Researcher: The target is an acyltransferase from Micrococcales: MEHRAPVFQNEGTIHFGDRAEFSGAEARSFIRAIGGAVIEVGNRSYMNSGVTLTAVERIVIGDDVKLGSFVAISDYGSHELFAGSGIVRAPVVIGNNVWIGRGSFVMPGVTIGDNSVIGAGSVVTKDIPANSVAFGSPARVTKTLPETSAPRR

The starting binder is this nanobody: DVQLQESGGGSVQAGGSLTLSCTASGLDSNDFAMGWYRQAPGKERELIATIGSIDYPYYKDSVQGRFIITRDNTGDNTKSTVTLQMNRLKPEDTAVYYCNTYDHDTRTHTWGQGTRVTVSS

The predicted pose of the binder on its target:
């Protein structure tokens, strides 16, 4: 099996916690911090093939997160929506023990609470509460998971 | 349109505390993020804390454990107040602090006018 390392383009800070893992079996992942941006990924988190993290401000990903193949997370939009604002940007925060299914997009400004699961092929445009299952384009919460009292790792 | 009313701020000695408050009004839901950015002289504006509609706070590392963000919404969702309690302040916390909202539907920010915080050695 061929494993290809992620491509890092770091003009700011990119930090990975202990035992973070990557797969490049299908395609290399791209991790880009532009213009002093910050990308943080917590301990034991896993990124499958072809994951794209692109930040112009901040993307924060907690511990024990699993990102499926071709998940894309961006804290900015590609076009200005209003005159005088420049690139629209809003930080992305992903909690601990979150599972994001293959091919999903996480839009700027989204917070995903702890222990939540995002179904494959979803477009997450709004906050997702903790202990929730959401899917769709746009993603909707469809199920609540049992609340966990265990410490997050 | 969304309007932001900021209050708090001022001067304090290192080790002191200050509380900033920001009330967003003119809302038709509470489905948006709120937060605080700051800008020191000669530096770019930086995010220091956010809290989404799901009551999930995020803090920049340098303020984690010292700053506490909380959010309170009116029952009819026409107003939302975010509070930043700043404890154990340091001279490097000196900046203009800006309240911010981010509307997920329009993908637009609304900014406060800024509140000056000065921390003396």
């Amino acid at each position: 099996m061929e494993h290809r390392a992620p491509v890092f383009q770091n003009e700011g800070t990119i930090h990975f916690g202990d035992r973070a893992e990557f797969s490049g079996a299908e395609a290399r992942s791209f991790i880009r911090a532009i213009g002093g941006a910050v990308i943080e990924v917590g301990n034991r988190s896993y990124m499958n093939s072809g994951v794209t993290l692109t930040a112009v401000e901040r993307i924060v990903i907690g511990d024990d997160v699993k990102l499926g193949s071709f998940v894309a997370i961006s804290d900015y939009g590609s076009h200005e929506l209003f005159a005088g604002s420049g690139i629209v940007r809003a930080p992305v925060v992903i909690g601990n023990n979150v599972w994001i299914g293959r091919g999903s997009f996480v839009m700027p400004g989204v917070t995903i609470g702890d222990n939540s699961v995002i179904g494959a092929g979803s477009v997450v445009t709004k906050d997702i509460p903790a202990n929730s299952v959401a899917f769709g384009s746009p993603a909707r919460v469809t199920k609540t998971l049992p609340e966990t009292s265990a410490p997050r790792r | 349109d969304v309007q932001l009313q900021e209050s708090g701020g001022g001067s304090v000695q290192a080790g002191g505390s200050l509380t900033l408050s920001c009330t967003a009004s003119g809302l038709d839901s509470n489905d948006f993020a709120m937060g605080w950015y700051r800008q020191a002289p000669g530096k770019e504006r930086e995010l220091i804390a956010t809290i989404g509609s799901i009551d999930y706070p995020y803090y920049k590392d340098s303020v984690q454990g010292r700053f506490i963000i909380t959010r309170d919404n009116t029952g009819d969702n026409t107003k939302s107040t975010v509070t930043l309690q700043m404890n154990r302040l340091k001279p490097e916390d000196t900046a203009v602090y800006y309240c911010n909202t981010y509307d997920h539907d329009t993908r637009t920010h609304t900014w406060g006018q800024g509140t000056r915080v000065t921390v003396s050695s």

How does it sit?

Modeller: Every structure and outcome here is computed, not measured, and numbering runs sequentially along each chain. The binder's CDR2 lies across the target's strands and loops, from Arg58 to Asp127. CDR3 meets the loops around target Ala90 and Gly109. Binder Asp31 and Asp105 both form salt bridges with target Lys126.

Researcher: Does swapping the binder's tyrosine 56 to isoleucine weaken the interaction?

Modeller: Yes, predicted binding falls sharply. This CDR2 tyrosine rests against target Val93, Thr111 and Gly113 and hydrogen-bonds to Asp114. Isoleucine has neither the flat ring nor the hydroxyl, and the variant finds no reliable pose.

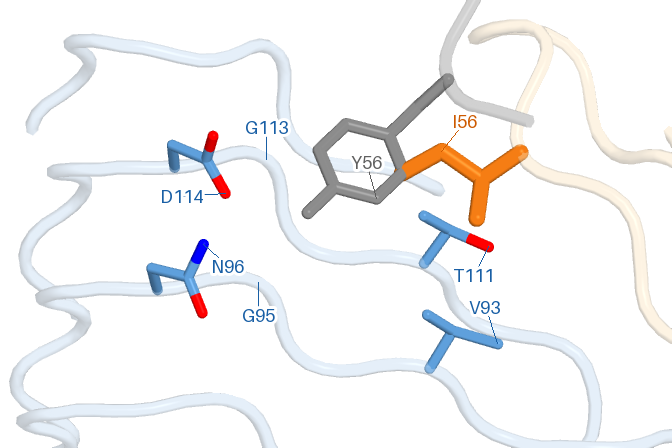
Tyrosine 56 to isoleucine near target Val93, Thr111 and Asp114, with the old side chain gray, the new one orange and target residues blue. Each close-up shows one of several predicted models, with close polar atoms joined by dashes; a bond that most other predictions lack is treated as absent in the text.

Researcher: Give a verdict on histidine 104 to leucine: tighter, looser or the same?

Modeller: Tighter, by prediction, so it becomes the current lead. In CDR3, histidine touches target Gly109 and Lys126, while leucine keeps only Gly109, and binder His109 leaves target Ala90. A nonpolar side chain may be easier to bury here, but the contacts don't explain the gain.

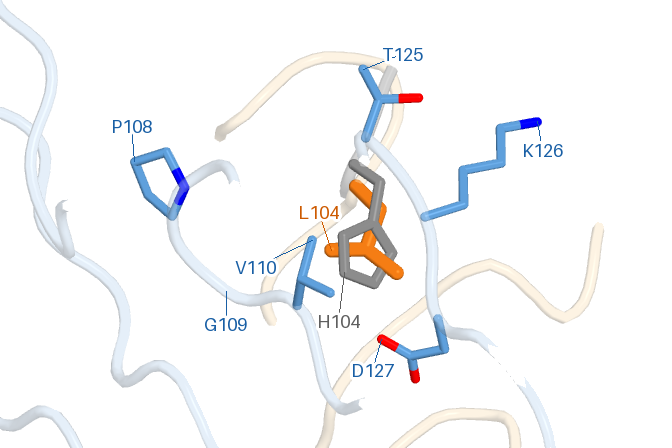
Histidine 104 to leucine near target Gly109, Val110 and Lys126.

Researcher: What does glycine 52 to serine do?

Modeller: It enhances predicted binding and joins the current lead. Glycine only grazes target Thr111 and Asp127, whereas serine settles against Thr111, probably filling a small gap under CDR2. Binder Tyr102 also gains target Val88, and Leu104 trades target Gly109 for Lys126.

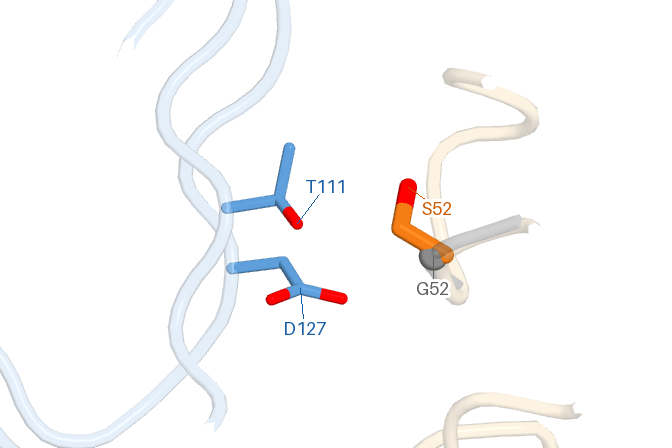
Glycine 52 to serine beside target Thr111 and Asp127.

Researcher: True or false: serine 52 to glutamine would cost some binding.

Modeller: True, the predicted loss is large. Serine's fit against target Thr111 gives way to no dependable pose, suggesting that glutamine is too long for the space.

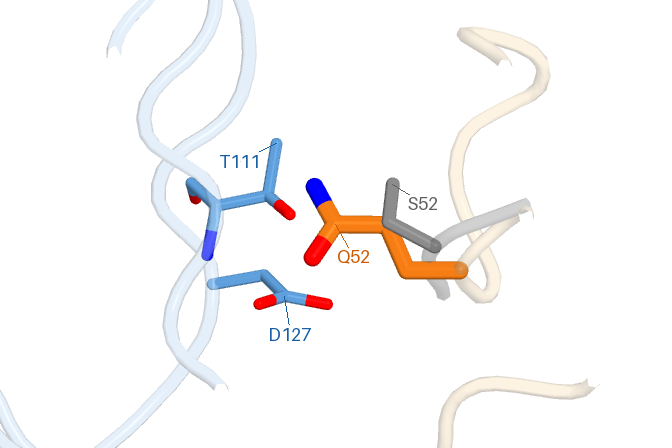
Serine 52 to glutamine, laid onto the earlier pose, beside target Thr111 and Asp127.

Researcher: Does aspartate 31 to leucine weaken the interaction?

Modeller: Yes, severely in the prediction. This CDR1 aspartate pairs with target Lys126, and with leucine the binder cannot be placed convincingly. The lost charge, the added greasy bulk, or both could be responsible.

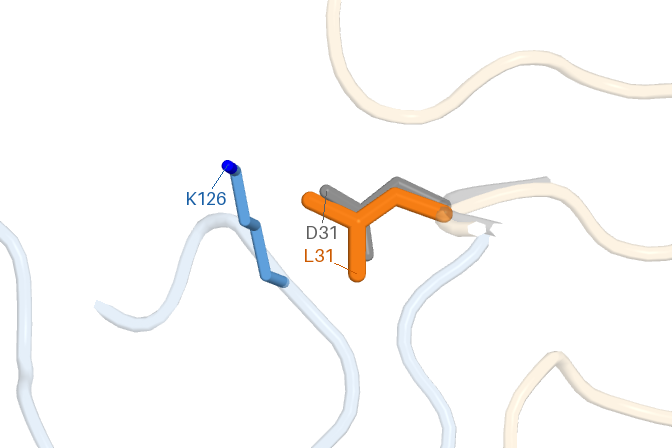
Aspartate 31 to leucine, laid onto the earlier pose, near target Lys126.

Researcher: Your verdict on serine 53 to arginine?

Modeller: Much looser, as modelled. Serine hydrogen-bonds to target Asp127 through both backbone and side chain. Arginine hardly reaches that residue despite its opposite charge, and binder Ile54 loses target Asp127 and Ile128. Close hydrogen-bond geometry seems to matter more than charge.

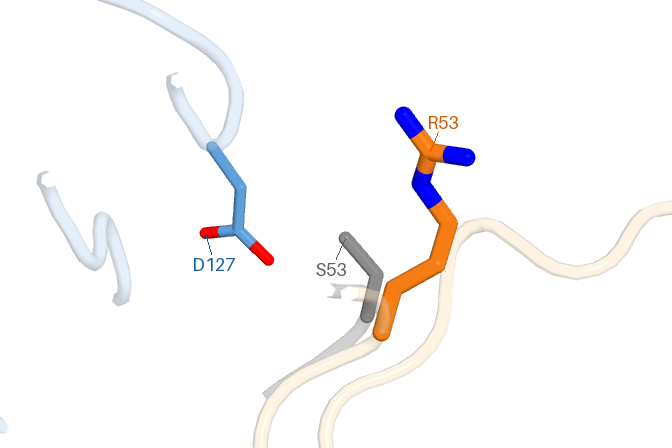
Serine 53 to arginine beside target Asp127.

Researcher: Explain what aspartate 105 to leucine does.

Modeller: It badly impairs predicted binding. CDR3's salt bridge to target Lys126 dwindles to a glancing touch and the pose shifts. Binder Ile54, Tyr102 and Leu104 lose their contacts with target Ile128, Val88 and Val110 respectively. This step alone cannot separate losing aspartate from adding leucine.

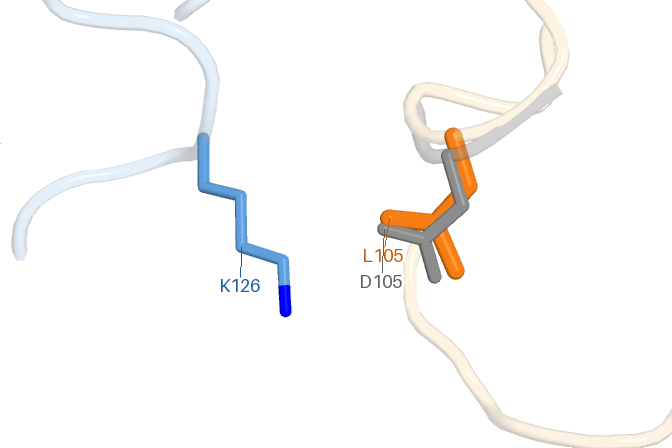
Aspartate 105 to leucine near target Lys126.

Researcher: True or false: serine 52 to tyrosine would cost some binding.

Modeller: True, and the computed cost is heavy. No trustworthy pose emerges, presumably because a ring cannot fit where serine meets target Thr111.

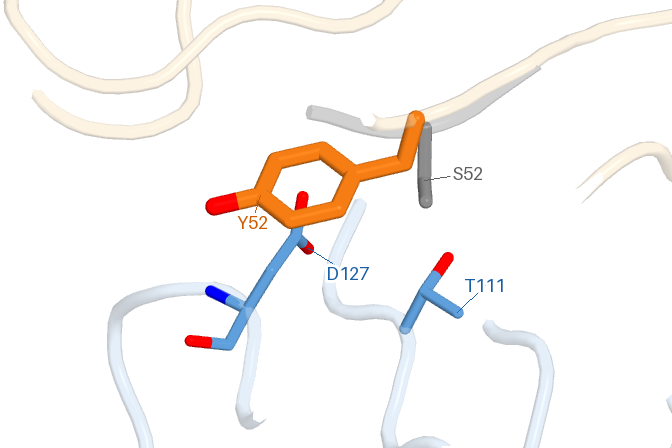
Serine 52 to tyrosine, laid onto the earlier pose, beside target Thr111 and Asp127.

Researcher: Does serine 52 to threonine weaken the interaction?

Modeller: Yes, it is predicted to be far weaker. Threonine keeps the hydroxyl but only skims target Thr111 and Asp127. Binder Ile54 loses target Ile128, and Tyr56 lies less closely against Asp114. Even an extra methyl seems enough to unseat CDR2.

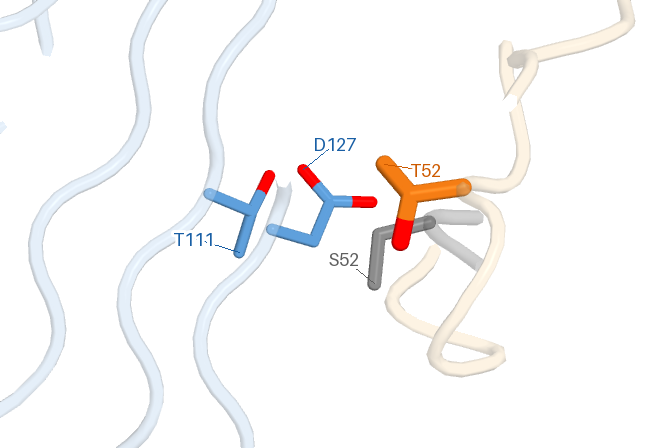
Serine 52 to threonine beside target Thr111 and Asp127.

Researcher: Is arginine 107 to asparagine tighter, looser or the same?

Modeller: About the same in the prediction, so the current lead stands. This CDR3 residue exchanges contact with target Met107 for Val88, apparently an even trade.

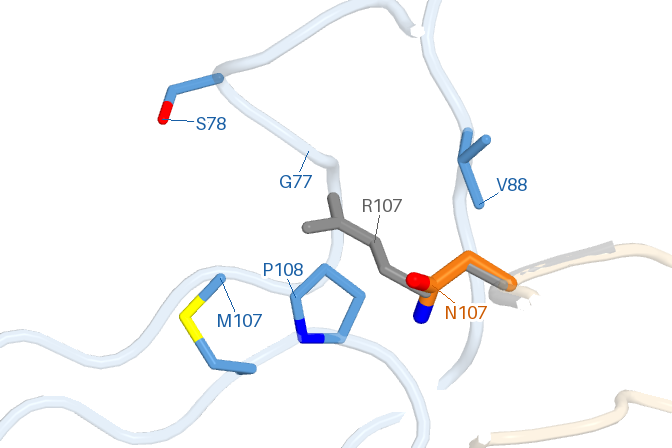
Arginine 107 to asparagine near target Val88 and Met107.

Researcher: What does tyrosine 56 to aspartate do?

Modeller: It greatly impairs predicted binding, leaving no credible pose. The ring covering target Val93, Gly95, Thr111 and Gly113 is gone, and a negative charge replaces the donor to Asp114. Since uncharged isoleucine also fares poorly, losing tyrosine is probably damaging in itself.

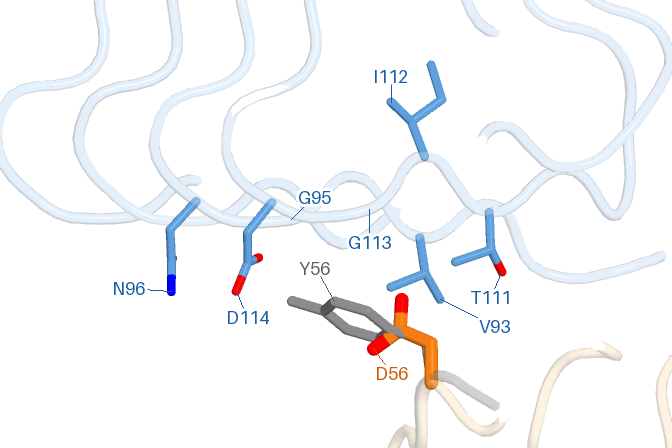
Tyrosine 56 to aspartate, laid onto the earlier pose, near target Val93, Thr111 and Asp114.

Researcher: True or false: tyrosine 58 to methionine would cost some binding.

Modeller: False, it gains predicted binding and becomes the current lead. Methionine gives up tyrosine's hydrogen bond to target Arg58 but still lies against Arg58, Val60 and Val93, and adds Pro91. Its flexible chain may follow this largely nonpolar patch better. Binder Lys60 also no longer sits near the like-charged target Arg58, and binder Leu47 gains target Glu57.

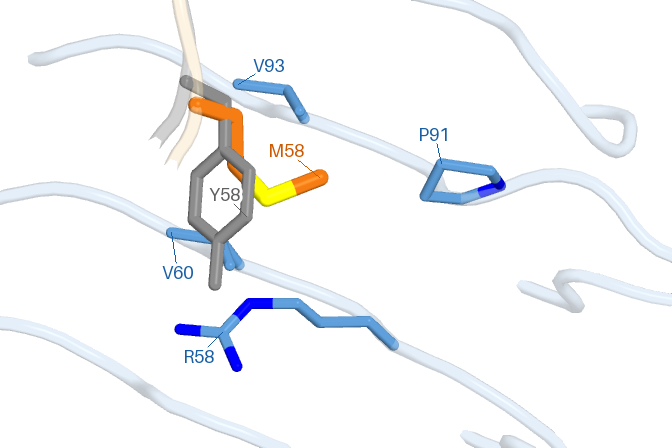
Tyrosine 58 to methionine among target Arg58, Val60, Pro91 and Val93.

Researcher: Does histidine 109 to aspartate weaken the interaction?

Modeller: Yes, predicted binding drops. This CDR3 histidine hydrogen-bonds to the backbone of target Arg89, whereas aspartate just leans on Val88. Binder Tyr37, in the framework, also loses its hydrogen bond to target Glu57. The position may need a donor, which aspartate lacks.

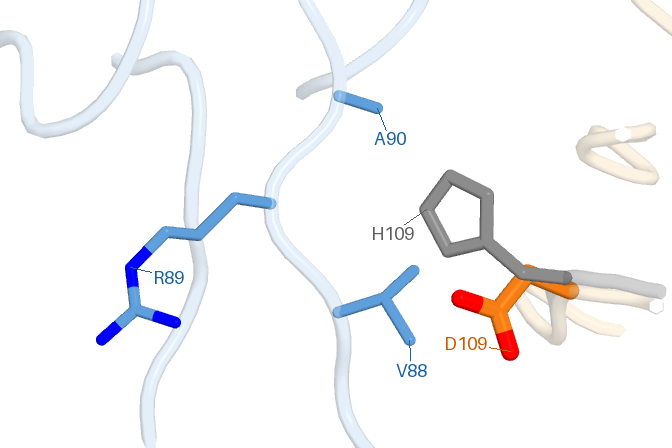
Histidine 109 to aspartate near target Val88, Arg89 and Ala90.

Researcher: Give a verdict on aspartate 105 to glycine.

Modeller: About the same, as computed, and it isn't kept. Glycine makes no lasting contact with the target, so the salt bridge to Lys126 looks dispensable here. Leucine's penalty therefore more likely comes from its own bulk or greasiness.

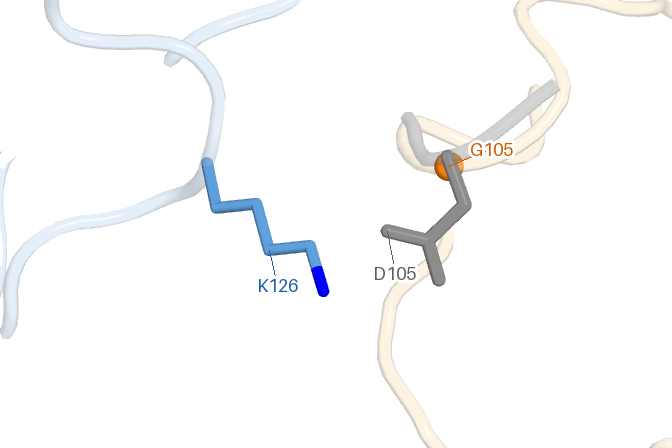
Aspartate 105 to glycine near target Lys126.

Researcher: Explain what arginine 107 to histidine does.

Modeller: It leaves predicted binding essentially unchanged, so arginine stays. In the current lead, arginine merely brushes target His79, Val88, Met107 and Thr125. Histidine rests on Val88, as asparagine does, to no evident benefit.

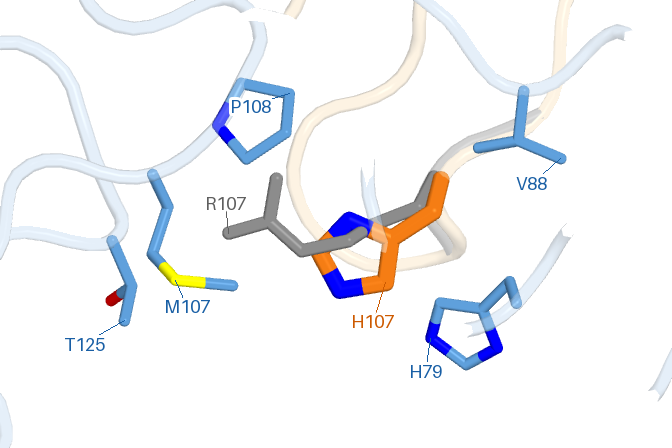
Arginine 107 to histidine near target His79, Val88, Met107 and Thr125.

Researcher: True or false: tyrosine 59 to histidine would cost some binding.

Modeller: False, predicted binding is retained, though the swap isn't carried forward. This CDR2 tyrosine hydrogen-bonds to target Arg58 through its backbone, and histidine makes only faint contact there. Neither ring seems to contribute much.

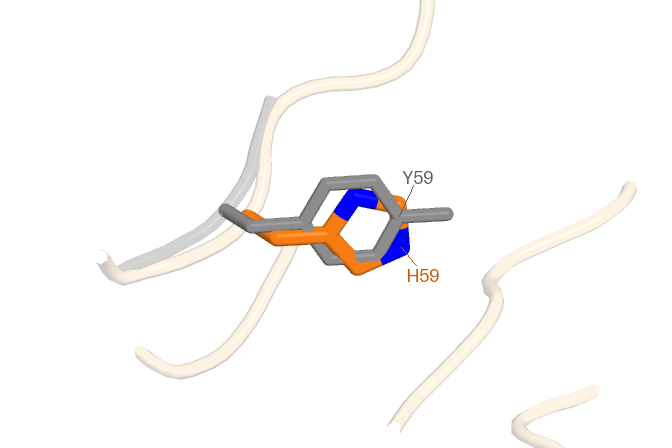
Tyrosine 59 to histidine, with no target residue close enough to be drawn.

Researcher: Does serine 52 to asparagine weaken the interaction?

Modeller: Yes, by a large predicted margin. Asparagine adds a hydrogen bond to target Thr111 and presses against Asp127, but binder Ser53 loses its backbone hydrogen bond to Asp127. The larger side chain appears to gain contacts at its neighbour's expense.

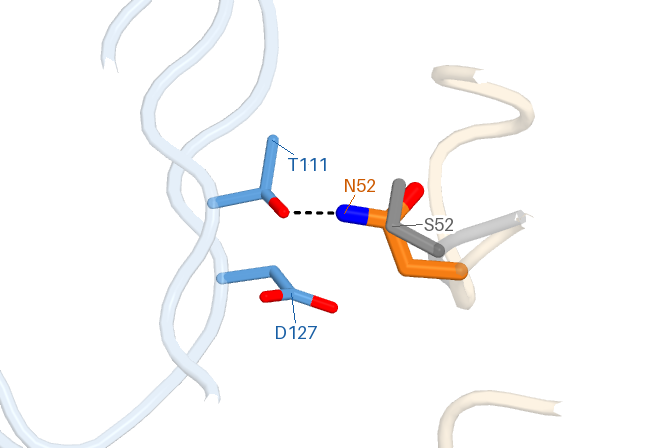
Serine 52 to asparagine beside target Thr111 and Asp127.

Researcher: Which design is best overall?

Modeller: The one combining histidine 104 to leucine, glycine 52 to serine and tyrosine 58 to methionine. It has a confidently modelled interface and is predicted to bind far better than the start.

Its sequence is: DVQLQESGGGSVQAGGSLTLSCTASGLDSNDFAMGWYRQAPGKERELIATISSIDYPMYKDSVQGRFIITRDNTGDNTKSTVTLQMNRLKPEDTAVYYCNTYDLDTRTHTWGQGTRVTVSS

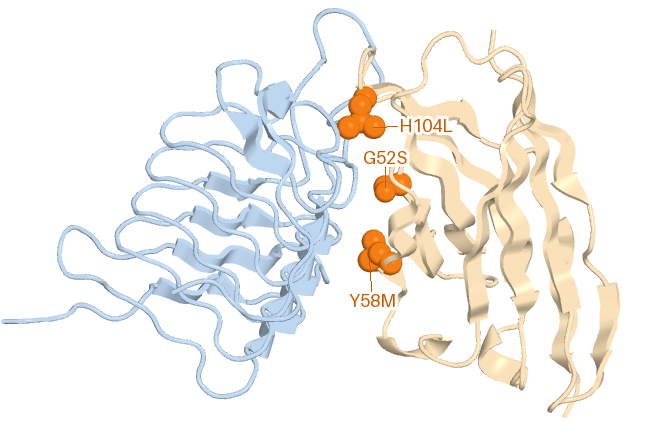
The final complex, with the target pale blue, the binder pale orange and the side chains that differ from the start as orange spheres.

Researcher: What does this target want from a binder?

Modeller: The predictions favor a closely fitted CDR2. That means Ser52 against target Thr111, Ser53 hydrogen-bonding to Asp127, Tyr56 offering a ring and a donor to the surface around Asp114, and flexible Met58 over Val60, Pro91 and Val93. Elsewhere they favor binder Asp31 and nonpolar Leu104 beside target Lys126, and His109 reaching the backbone of target Arg89. Binder positions 59 and 107 tolerate the swaps tried, and 105 accepts aspartate or glycine.

They disfavor anything larger than serine at binder position 52, arginine at 53, giving up the ring at 56, aspartate at 109, and leucine at 31 or 105.